The antibody Fv studied here covers a largely helical surface of a DUF2789 domain-containing protein, together with loops near both ends of the target chain. Structures and changes in binding alike are computed, and none has been tested by experiment.

Target sequence: MEQPVHPFSELFAQLGLPSDEASIRRFIAEHSPLPGDVRLEEAPFWTPAQAQLLREERIDDADWIVTIDQLNIALHTEAEDTGVSAG

Starting design: VH: QVQLVQSGAEVKKPGSSVKVSCKASGGTLSDYLISWVRQAPGQGLEWMGGIIPIYGTTNYAQKFQGRVTITADESTSTAYMELSSLRSEDTAVYYCARQHDAIVLRYLPPNLVRVIWGQGTTVTVSS VL: QSALTQPASVSASPGQSITISCTGTSSDMGDDNLLSWYQQHPGKAPKLLIFDVRMRPSGVSHRFSGSKSGNTASLTISGLQAEDEADYYCASFNLDNIEVFGTGTKVTVL

A model of the two together, with the target as the first chain:
């Protein structure tokens, strides 16, 4: 399953969020990283309706699972750690 | 810090196979693209294929289709590349690299993007 | 799959700017593909300099910049320094996670 059936832009549009590439990148920059023990749908920045959509699509549609998992991966990606600022 | 440590140098005869390992320490391979890239002496970089271990999906360069097999063992955080029917022109340094898959990479902010390379494994094919 | 075409070598004096071209087919260089640049010093693994045409990961000098027009991408190194002497590769990376490297360019600092 290398390429998701549904692109990030379609997922963001369903969530009622700006869905262009720059807006999605900005969203990830603003909210990443989620703590490792916070599941995607549990993040505090979702409305209740957005959180429910993420839970339902993960359960109901295998084609959405990959896209949602890739968003989860992106939101759990950490900057270079170590206490040294990226140069 | 995440490091990729590859298995040691190998000397092989034509017609045989080689299997190179790539083990992550200080991190995971599961949800990354693990790529294999080779470089013959004095030559450029040549992509061979890759795997995303959590999905088990593989893609191979057309040149290597049928001769290369890429696998991963999530329990040991190790990826493998096996190249069969070796010829002298397969003499090269073989690298593994951990990178983001194309979809994730497109949307990551620049400060989150990293590609981590193994140290390389020299494979010499000679009679 | 054919390698992307790069000049074999480029040289300049310290402090000068150089530009390395990378040309491929429309399928390799299309907007759906991510275009990256790698630097490789002798005996070392490659290092990512630029991804998605012009984006710099943390730790990469602002002296490195990228652009793309049509089927040709360019890497510019401004203020050339001795440590910039290396081989440089472009790479195209498609939605199926298939990568194609360029032929490579040896940069010599005179």
């Amino acid at each position: 399953m290398e390429q998701p059936v549904h692109p990030f832009s379609e997922l963001f549009a369903q969530l009622g969020l700006p869905s262009d590439e720059a807006s999605i990148r900005r969203f990830i920059a603003e909210h990443s990283p989620l703590p490792g023990d916070v599941r995607l749908e549990e993040a505090p920045f979702w409305t209740p309706a957005q959180a429910q959509l993420l839970r339902e699509e993960r359960i109901d549609d295998a084609d959405w699972i990959v896209t949602i998992d890739q968003l989860n991966i992106a939101l759990h990606t950490e900057a270079e750690d170590t206490g040294v600022s990226a140069g | 810090q995440v490091q990729l440590v590859q298995s040691g140098a190998e000397v092989k005869k034509p017609g045989s196979s080689v299997k190179v390992s790539c083990k992550a320490s200080g991190g995971t391979l599961s949800d990354y693209l693990i790529s294999w890239v080779r470089q013959a002496p004095g030559q450029g970089l040549e992509w061979m294929g890759g795997i995303i271990p959590i999905y088990g999906t593989t893609n191979y360069a057309q040149k290597f289709q049928g001769r290369v097999t890429i696998t991963a063992d999530e329990s040991t955080s190790t990826a493998y590349m096996e190249l069969s029917s070796l010829r002298s022109e397969d003499t090269a340094v073989y690298y593994c690299a951990r990178q983001h898959d194309a979809i994730v990479l497109r949307y990551l902010p620049p400060n989150l993007v990293r590609v981590i390379w193994g140290q390389g494994t020299t494979v010499t094919v000679s009679s | 799959q054919s390698a992307l075409t790069q000049p074999a070598s480029v040289s300049a004096s310290p402090g000068q700017s150089i530009t390395i071209s990378c040309t491929g087919t429309s399928s390799d260089m299309g907007d759906d593909n991510l275009l990256s640049w790698y630097q490789q010093h002798p005996g070392k693994a490659p290092k990512l300099l630029i991804f998605d045409v012009r984006m710099r990961p943390s730790g990469v000098s602002h002296r490195f910049s990228g652009s793309k027009s049509g089927n040709t991408a360019s890497l510019t190194i401004s203020g050339l320094q001795a440590e910039d002497e290396a081989d440089y590769y472009c790479a195209s990376f498609n939605l199926d996670n298939i990568e194609v490297f360029g032929t490579g360019t040896k940069v010599t600092v005179l």

Numbering is sequential along each chain, and binder residues are labelled heavy or light. At the outset, heavy CDR-H3 supplies most of the contact. It lies against target Phe8, the helix running from Glu21 to Ala29, the helix bearing Gln70 and Ala74, and the loop from Thr77 to Glu80. Heavy Asp31 rests on target Ile73, and light Asp52 forms a salt bridge with target Arg25.

## Glutamine at heavy 103

With glutamine in place of heavy Ile103, the predicted consequence is stronger binding. Isoleucine only packs against target Phe8 and Gln70. Glutamine keeps that packing, adds Pro7, and hydrogen-bonds to Gln70 and to the backbone of His6 and Phe8. Its amide appears to satisfy polar groups that a hydrocarbon cannot, outweighing the loss of a salt bridge between heavy Arg114 and target Glu80. The swap is carried forward.

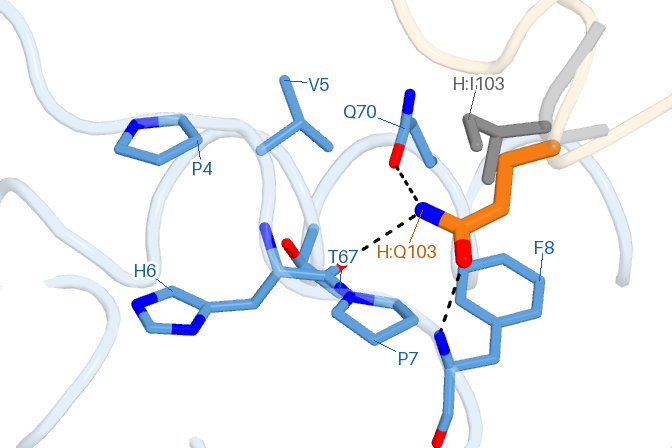
Glutamine (orange) in place of heavy Ile103 (gray), with target residues including His6, Pro7, Phe8 and Gln70 in blue. Here and below, any dashes link polar atoms that lie close in one sampled model; the discussion ignores those that don't recur across predictions.

## Heavy 104 and 106 with light 52

This variant has phenylalanine in place of heavy Val104, glutamate in place of heavy Arg106 and histidine in place of light Asp52. It is predicted to bind far more weakly than the best design so far. Position 106 trades a salt bridge with target Glu21 for a like-charge approach, and light His52 hydrogen-bonds to Glu21 but gives up the salt bridge with Arg25. The phenylalanine leaves target Ile73 and Ala74 for Val5, Phe8, Val66 and Thr67, and the pose shifts. Poor charge matching and added bulk are both plausible causes.

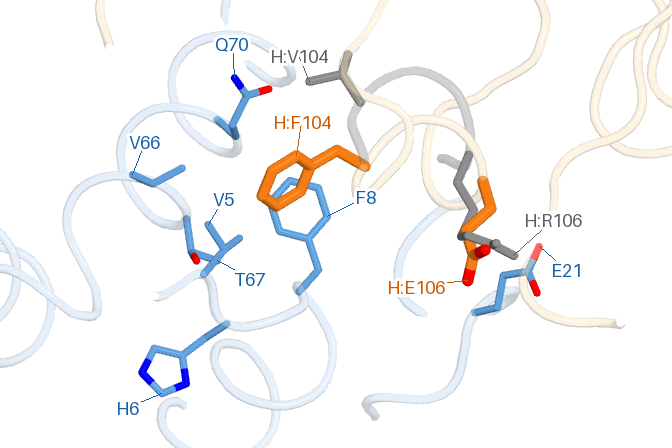
Phenylalanine at heavy 104 and glutamate at heavy 106, with target Val5, Phe8, Glu21, Val66 and Gln70.

## Proline at heavy 107

According to the model, proline in place of heavy Tyr107 probably lowers affinity sharply. The tyrosine lies against target Phe8, Glu21, Ile24, Arg25 and Ile28, whereas the variant yields no reliable placement on the target. Proline lacks the broad ring and restricts the backbone, and either change could unseat the loop.

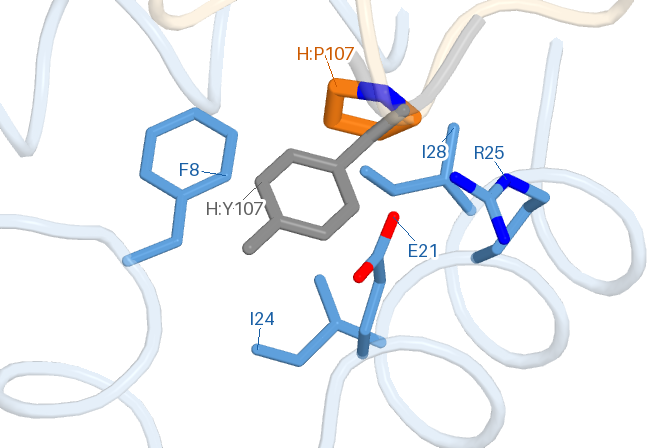
Proline at heavy 107, laid onto the earlier pose, with target Phe8, Glu21, Ile24, Arg25 and Ile28.

## Heavy 31, 107 and 108

With glycine in place of heavy Asp31, tryptophan in place of heavy Tyr107 and phenylalanine in place of heavy Leu108, predicted recognition is much poorer than in the best design so far. The original residues touch target Ile73, the patch around Phe8, and Thr77, respectively. The new complex is too uncertain for its contacts to be read. Adjacent enlarged side chains may crowd the site, but no single swap can be blamed.

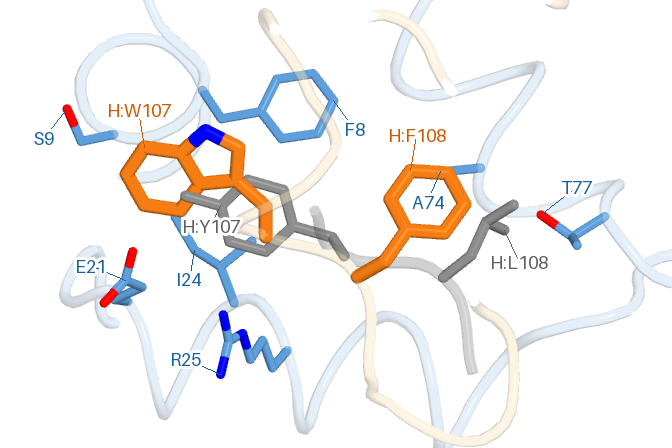
Tryptophan at heavy 107 and phenylalanine at heavy 108, with target Phe8, Ile24, Arg25, Ala74 and Thr77.

## Phenylalanine at heavy 31

For the binder carrying phenylalanine in place of heavy Asp31, the modelled association is favored over the best design so far. Aspartate touches only target Ile73, while the ring also reaches His76. A larger nonpolar face probably covers this spot better, and the swap is kept.

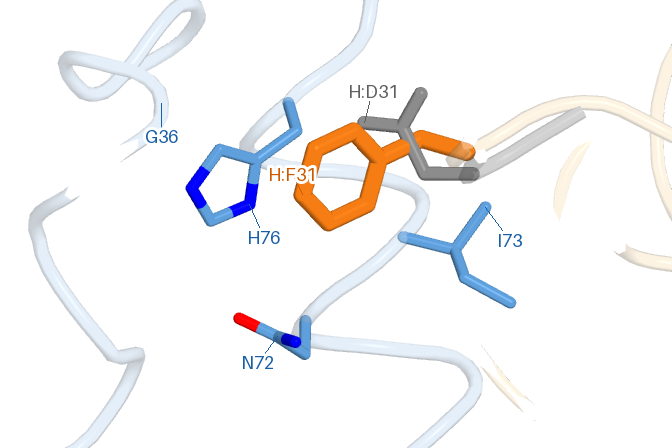
Phenylalanine at heavy 31 near target Ile73 and His76, with the old binder laid onto the new pose.

## Heavy 32, 106 and 114

Tryptophan in place of heavy Tyr32, with lysine in place of both heavy Arg106 and heavy Arg114, has the predicted consequence of greatly weakened binding. The tryptophan loses tyrosine's faint contact with target Thr77 and Glu78. Lys106 keeps the backbone hydrogen bond to target Arg25 and packs on Glu21, while Lys114 settles against Glu80. Heavy Gln103 stops packing on target Gln70, but these modest changes do not readily explain so large a loss.

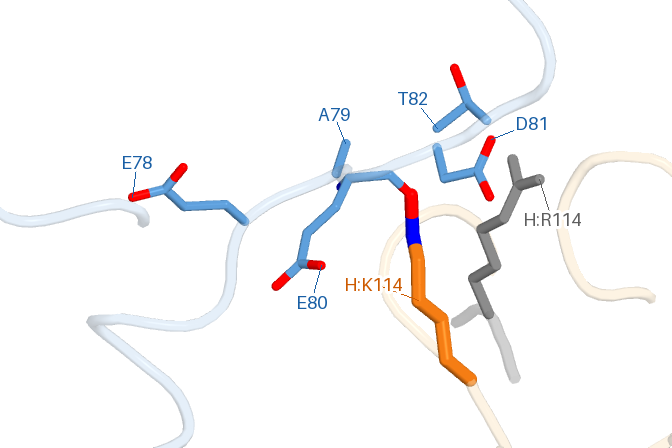
Lysine in place of heavy Arg114, with the target loop from Glu78 to Thr82.

## Arginine at heavy 54

A variant with arginine in place of heavy Ile54 is expected to bind about as strongly as the best design so far. Neither residue holds a steady contact from this CDR-H2 position. The pose shifts, with heavy Tyr55 and Val104 leaving target Ile73 while contacts form at Val66, Asp69 and Ala74. Gains and losses seem to cancel, and the swap is not retained here.

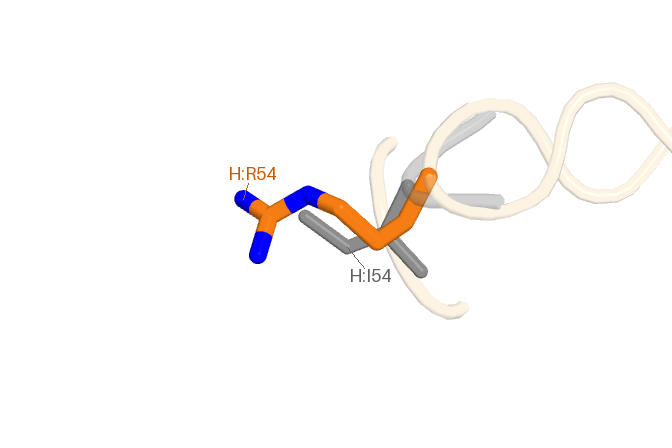
Arginine at heavy 54, with the old binder laid onto the new pose and no target residue near enough to draw.

## Heavy 31, 54 and 101

According to the model, combining aspartate in place of heavy Phe31, arginine in place of heavy Ile54 and glutamate in place of heavy Asp101 probably raises affinity. Position 31 loses target His76, Arg54 only grazes target Asp69, and Glu101 preserves the hydrogen bond to target Gln70. Elsewhere, heavy Tyr55 gains a hydrogen bond to Asp69 and heavy Leu108 reaches Ala74. The other two changes offer no advantage on their own in earlier comparisons, so the longer glutamate is a plausible contributor, though it is not isolated. All three swaps are carried forward.

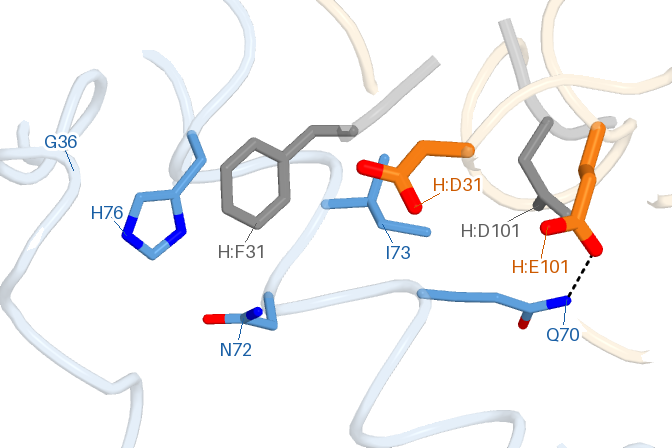
Aspartate at heavy 31 and glutamate at heavy 101, with target Gln70, Ile73 and His76.

## Heavy 104 and 107

With isoleucine in place of heavy Val104 and phenylalanine in place of heavy Tyr107, computed recognition roughly equals that of the best design so far. Isoleucine adds target Ile73 to valine's contacts with Gln70 and Ala74. Phenylalanine retains Phe8, Glu21 and Ile24 but loses Arg25, and heavy Arg54 gains a salt bridge with Asp69. The ring at 107 seems to matter more than its hydroxyl, although the changes could offset one another. Neither swap is kept.

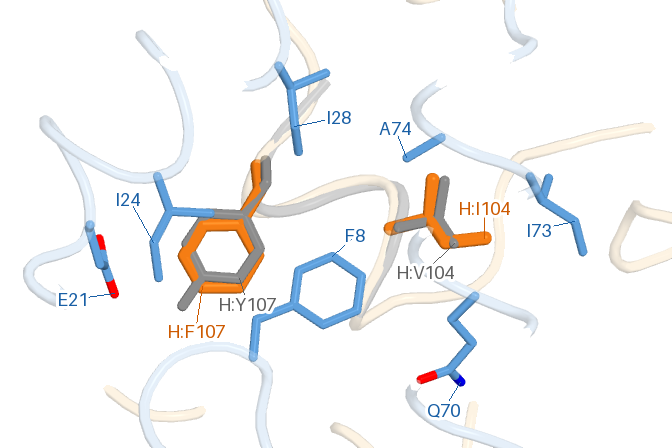
Isoleucine at heavy 104 and phenylalanine at heavy 107, with target Phe8, Glu21, Ile24, Gln70 and Ile73.

## Isoleucine at heavy 103

For the binder carrying isoleucine in place of heavy Gln103, the predicted association is strongly disfavored relative to the best design so far. This reversal retains packing on target Phe8 and Gln70 but removes the position's hydrogen bonds and its contact with Pro7. It supports the inference that filling this space is not enough.

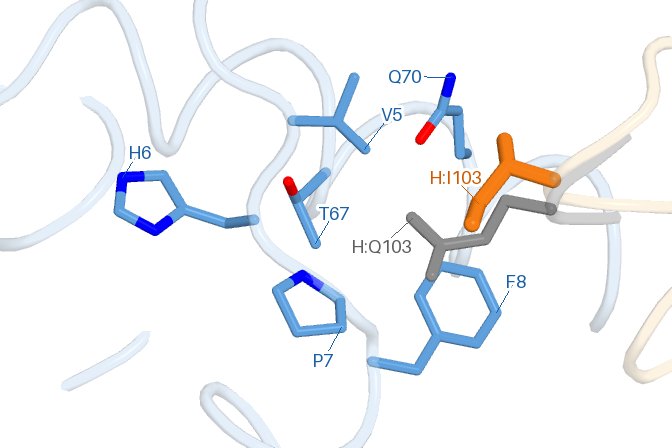
Isoleucine in place of heavy Gln103, with target His6, Pro7, Phe8 and Gln70.

## Arginine at heavy 103

With arginine in place of heavy Gln103, the expected consequence is much weaker binding. Arginine only packs against target Gln70, making none of glutamine's hydrogen bonds and losing Pro7 and Phe8. Polarity alone therefore seems insufficient. Glutamine's shorter, neutral side chain can both donate and accept hydrogen bonds, which probably suits the exposed target backbone.

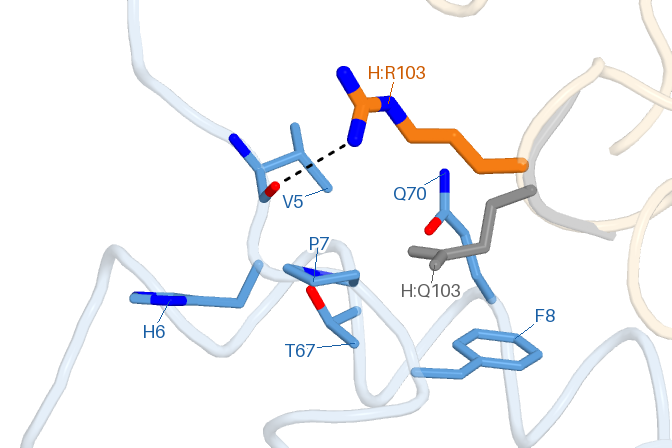
Arginine in place of heavy Gln103, with target His6, Pro7, Phe8 and Gln70.

## Serine at heavy 109

The variant with serine in place of heavy Pro109 is predicted to bind far more weakly than the best design so far. Proline rests on target Ala29, while serine finds no lasting partner. The pose shifts, breaking the salt bridge from light Asp52 to target Arg25 and the hydrogen bond from heavy Tyr55 to target Asp69. Such distant losses suggest that proline helps shape CDR-H3.

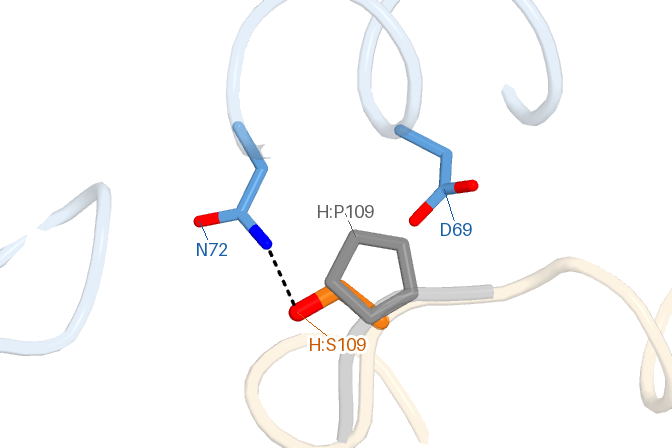
Serine at heavy 109, with the old binder laid onto the new pose and target Asp69 and Asn72 drawn.

## Glutamine at heavy 108

According to the model, glutamine in place of heavy Leu108 probably reduces affinity greatly. Leucine packs against target Ala74 and Thr77, whereas glutamine keeps only Thr77. The amide gains no hydrogen bond in return, so this site appears to prefer a nonpolar side chain.

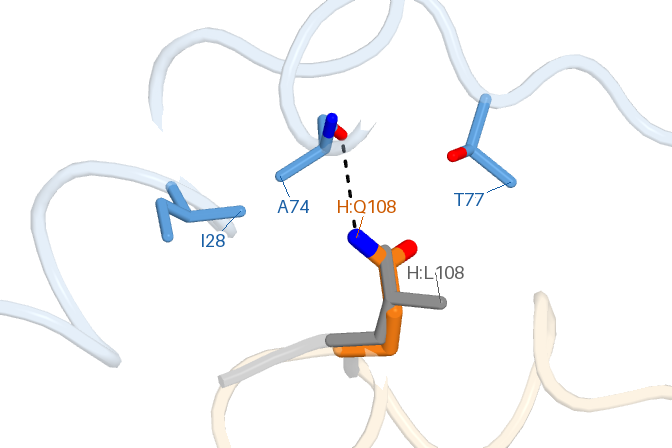
Glutamine in place of heavy Leu108, with target Ile28, Ala74 and Thr77.

## Threonine at heavy 101

With threonine in place of heavy Glu101, predicted recognition is poorer than in the best design so far. Glutamate hydrogen-bonds to target Gln70, which threonine scarcely reaches. Heavy Tyr55 also loses its hydrogen bond to target Asp69, and new packing on Ile73 and Pro7 does not compensate. A long, acidic side chain seems better suited here.

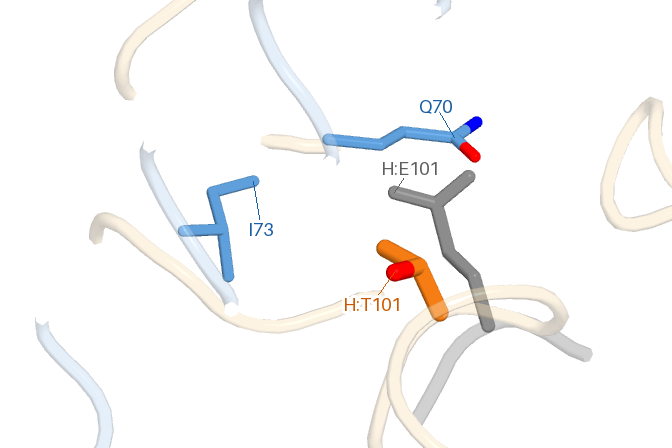
Threonine in place of heavy Glu101, with target Gln70 and Ile73.

## Tryptophan at heavy 109

For the binder carrying tryptophan in place of heavy Pro109, the computed association is disfavored relative to the best design so far. Despite its size, tryptophan makes no stable contact to replace proline's with target Ala29, although other residues gain some packing. The loss is smaller than with serine, but both results fit a preference for proline's compact, rigid ring.

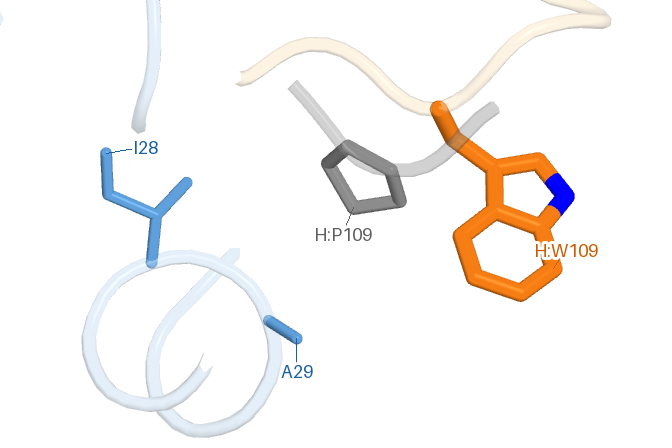
Tryptophan in place of heavy Pro109, with target Ile28 and Ala29.

## Heavy 32 and 101 with light 52

With phenylalanine in place of heavy Tyr32, serine in place of heavy Glu101 and glutamate in place of light Asp52, the predicted consequence is weaker binding. Serine still hydrogen-bonds to target Gln70, and light Glu52 keeps the salt bridge with Arg25. However, position 32 loses its slight contact with target Glu80, the pose shifts, and heavy Leu112 leaves target Glu78. Keeping the polar pairings is apparently not enough, but the responsible swap is unclear.

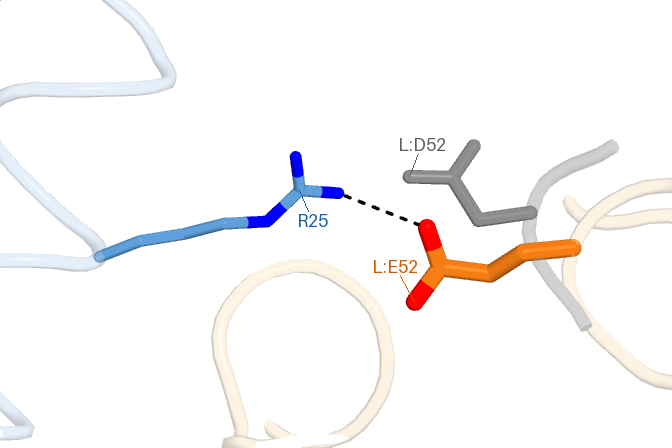
Glutamate in place of light Asp52, with target Arg25.

## Heavy 52 and 115

A variant with threonine in place of heavy Ile52 and alanine in place of heavy Val115 is predicted to bind more strongly than the best design so far. Neither position touches the target consistently before or after, so contacts do not explain the gain. The smaller side chains might let CDR-H2 and CDR-H3 settle differently. Both swaps are kept.

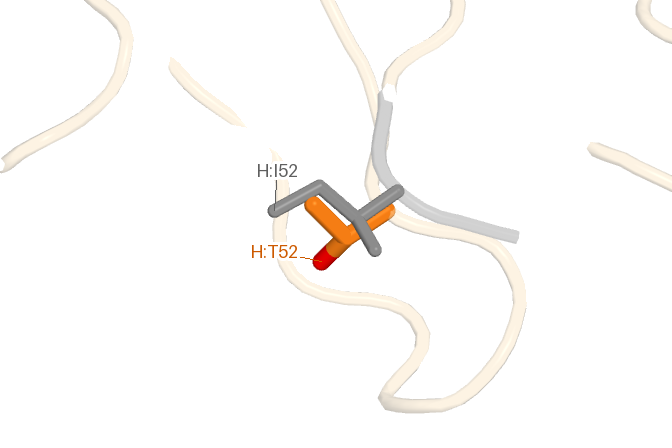
Threonine in place of heavy Ile52, with no target residue near enough to draw.

## What the target asks of a binder

The best design overall carries heavy Thr52, Arg54, Glu101, Gln103 and Ala115, with the light chain unchanged. Its interface is modelled with confidence, and it is predicted to bind far more strongly than the starting design.

Final design: VH: QVQLVQSGAEVKKPGSSVKVSCKASGGTLSDYLISWVRQAPGQGLEWMGGITPRYGTTNYAQKFQGRVTITADESTSTAYMELSSLRSEDTAVYYCARQHEAQVLRYLPPNLVRAIWGQGTTVTVSS VL: QSALTQPASVSASPGQSITISCTGTSSDMGDDNLLSWYQQHPGKAPKLLIFDVRMRPSGVSHRFSGSKSGNTASLTISGLQAEDEADYYCASFNLDNIEVFGTGTKVTVL

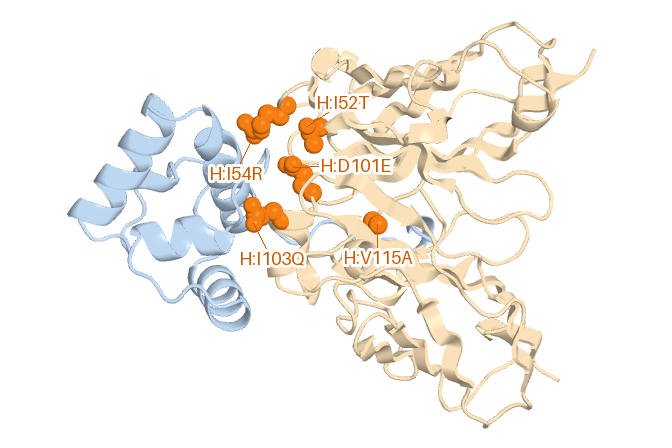
The final complex, with the target pale blue, the binder pale orange and side chains that differ from the start as orange spheres.

The predictions favor an interface carried by heavy CDR-H3. The clearest preference is for glutamine at heavy 103, whose amide meets target Gln70 and the backbone of His6 and Phe8. Glutamate at heavy 101 also engages Gln70. Nonpolar contact comes from a small branched residue at heavy 104, a tyrosine or phenylalanine ring at 107 against target Phe8 and Ile24, leucine at 108 against Ala74 and Thr77, and proline at 109 against Ala29.

Around this core, the favored design pairs heavy Arg106 with target Glu21, light Asp52 with target Arg25, and heavy Arg98 with target Glu80, although none of these salt bridges is tested in isolation. Phenylalanine at heavy 31 helps in one background but is absent from the best design.

The predictions argue against isoleucine or arginine at heavy 103, threonine at 101, proline at 107, glutamine at 108, and serine or tryptophan at 109. With less certainty, because the evidence comes from combined swaps, they also discourage an acid facing target Glu21 from heavy 106 and bulkier rings at heavy 104, 107 and 108.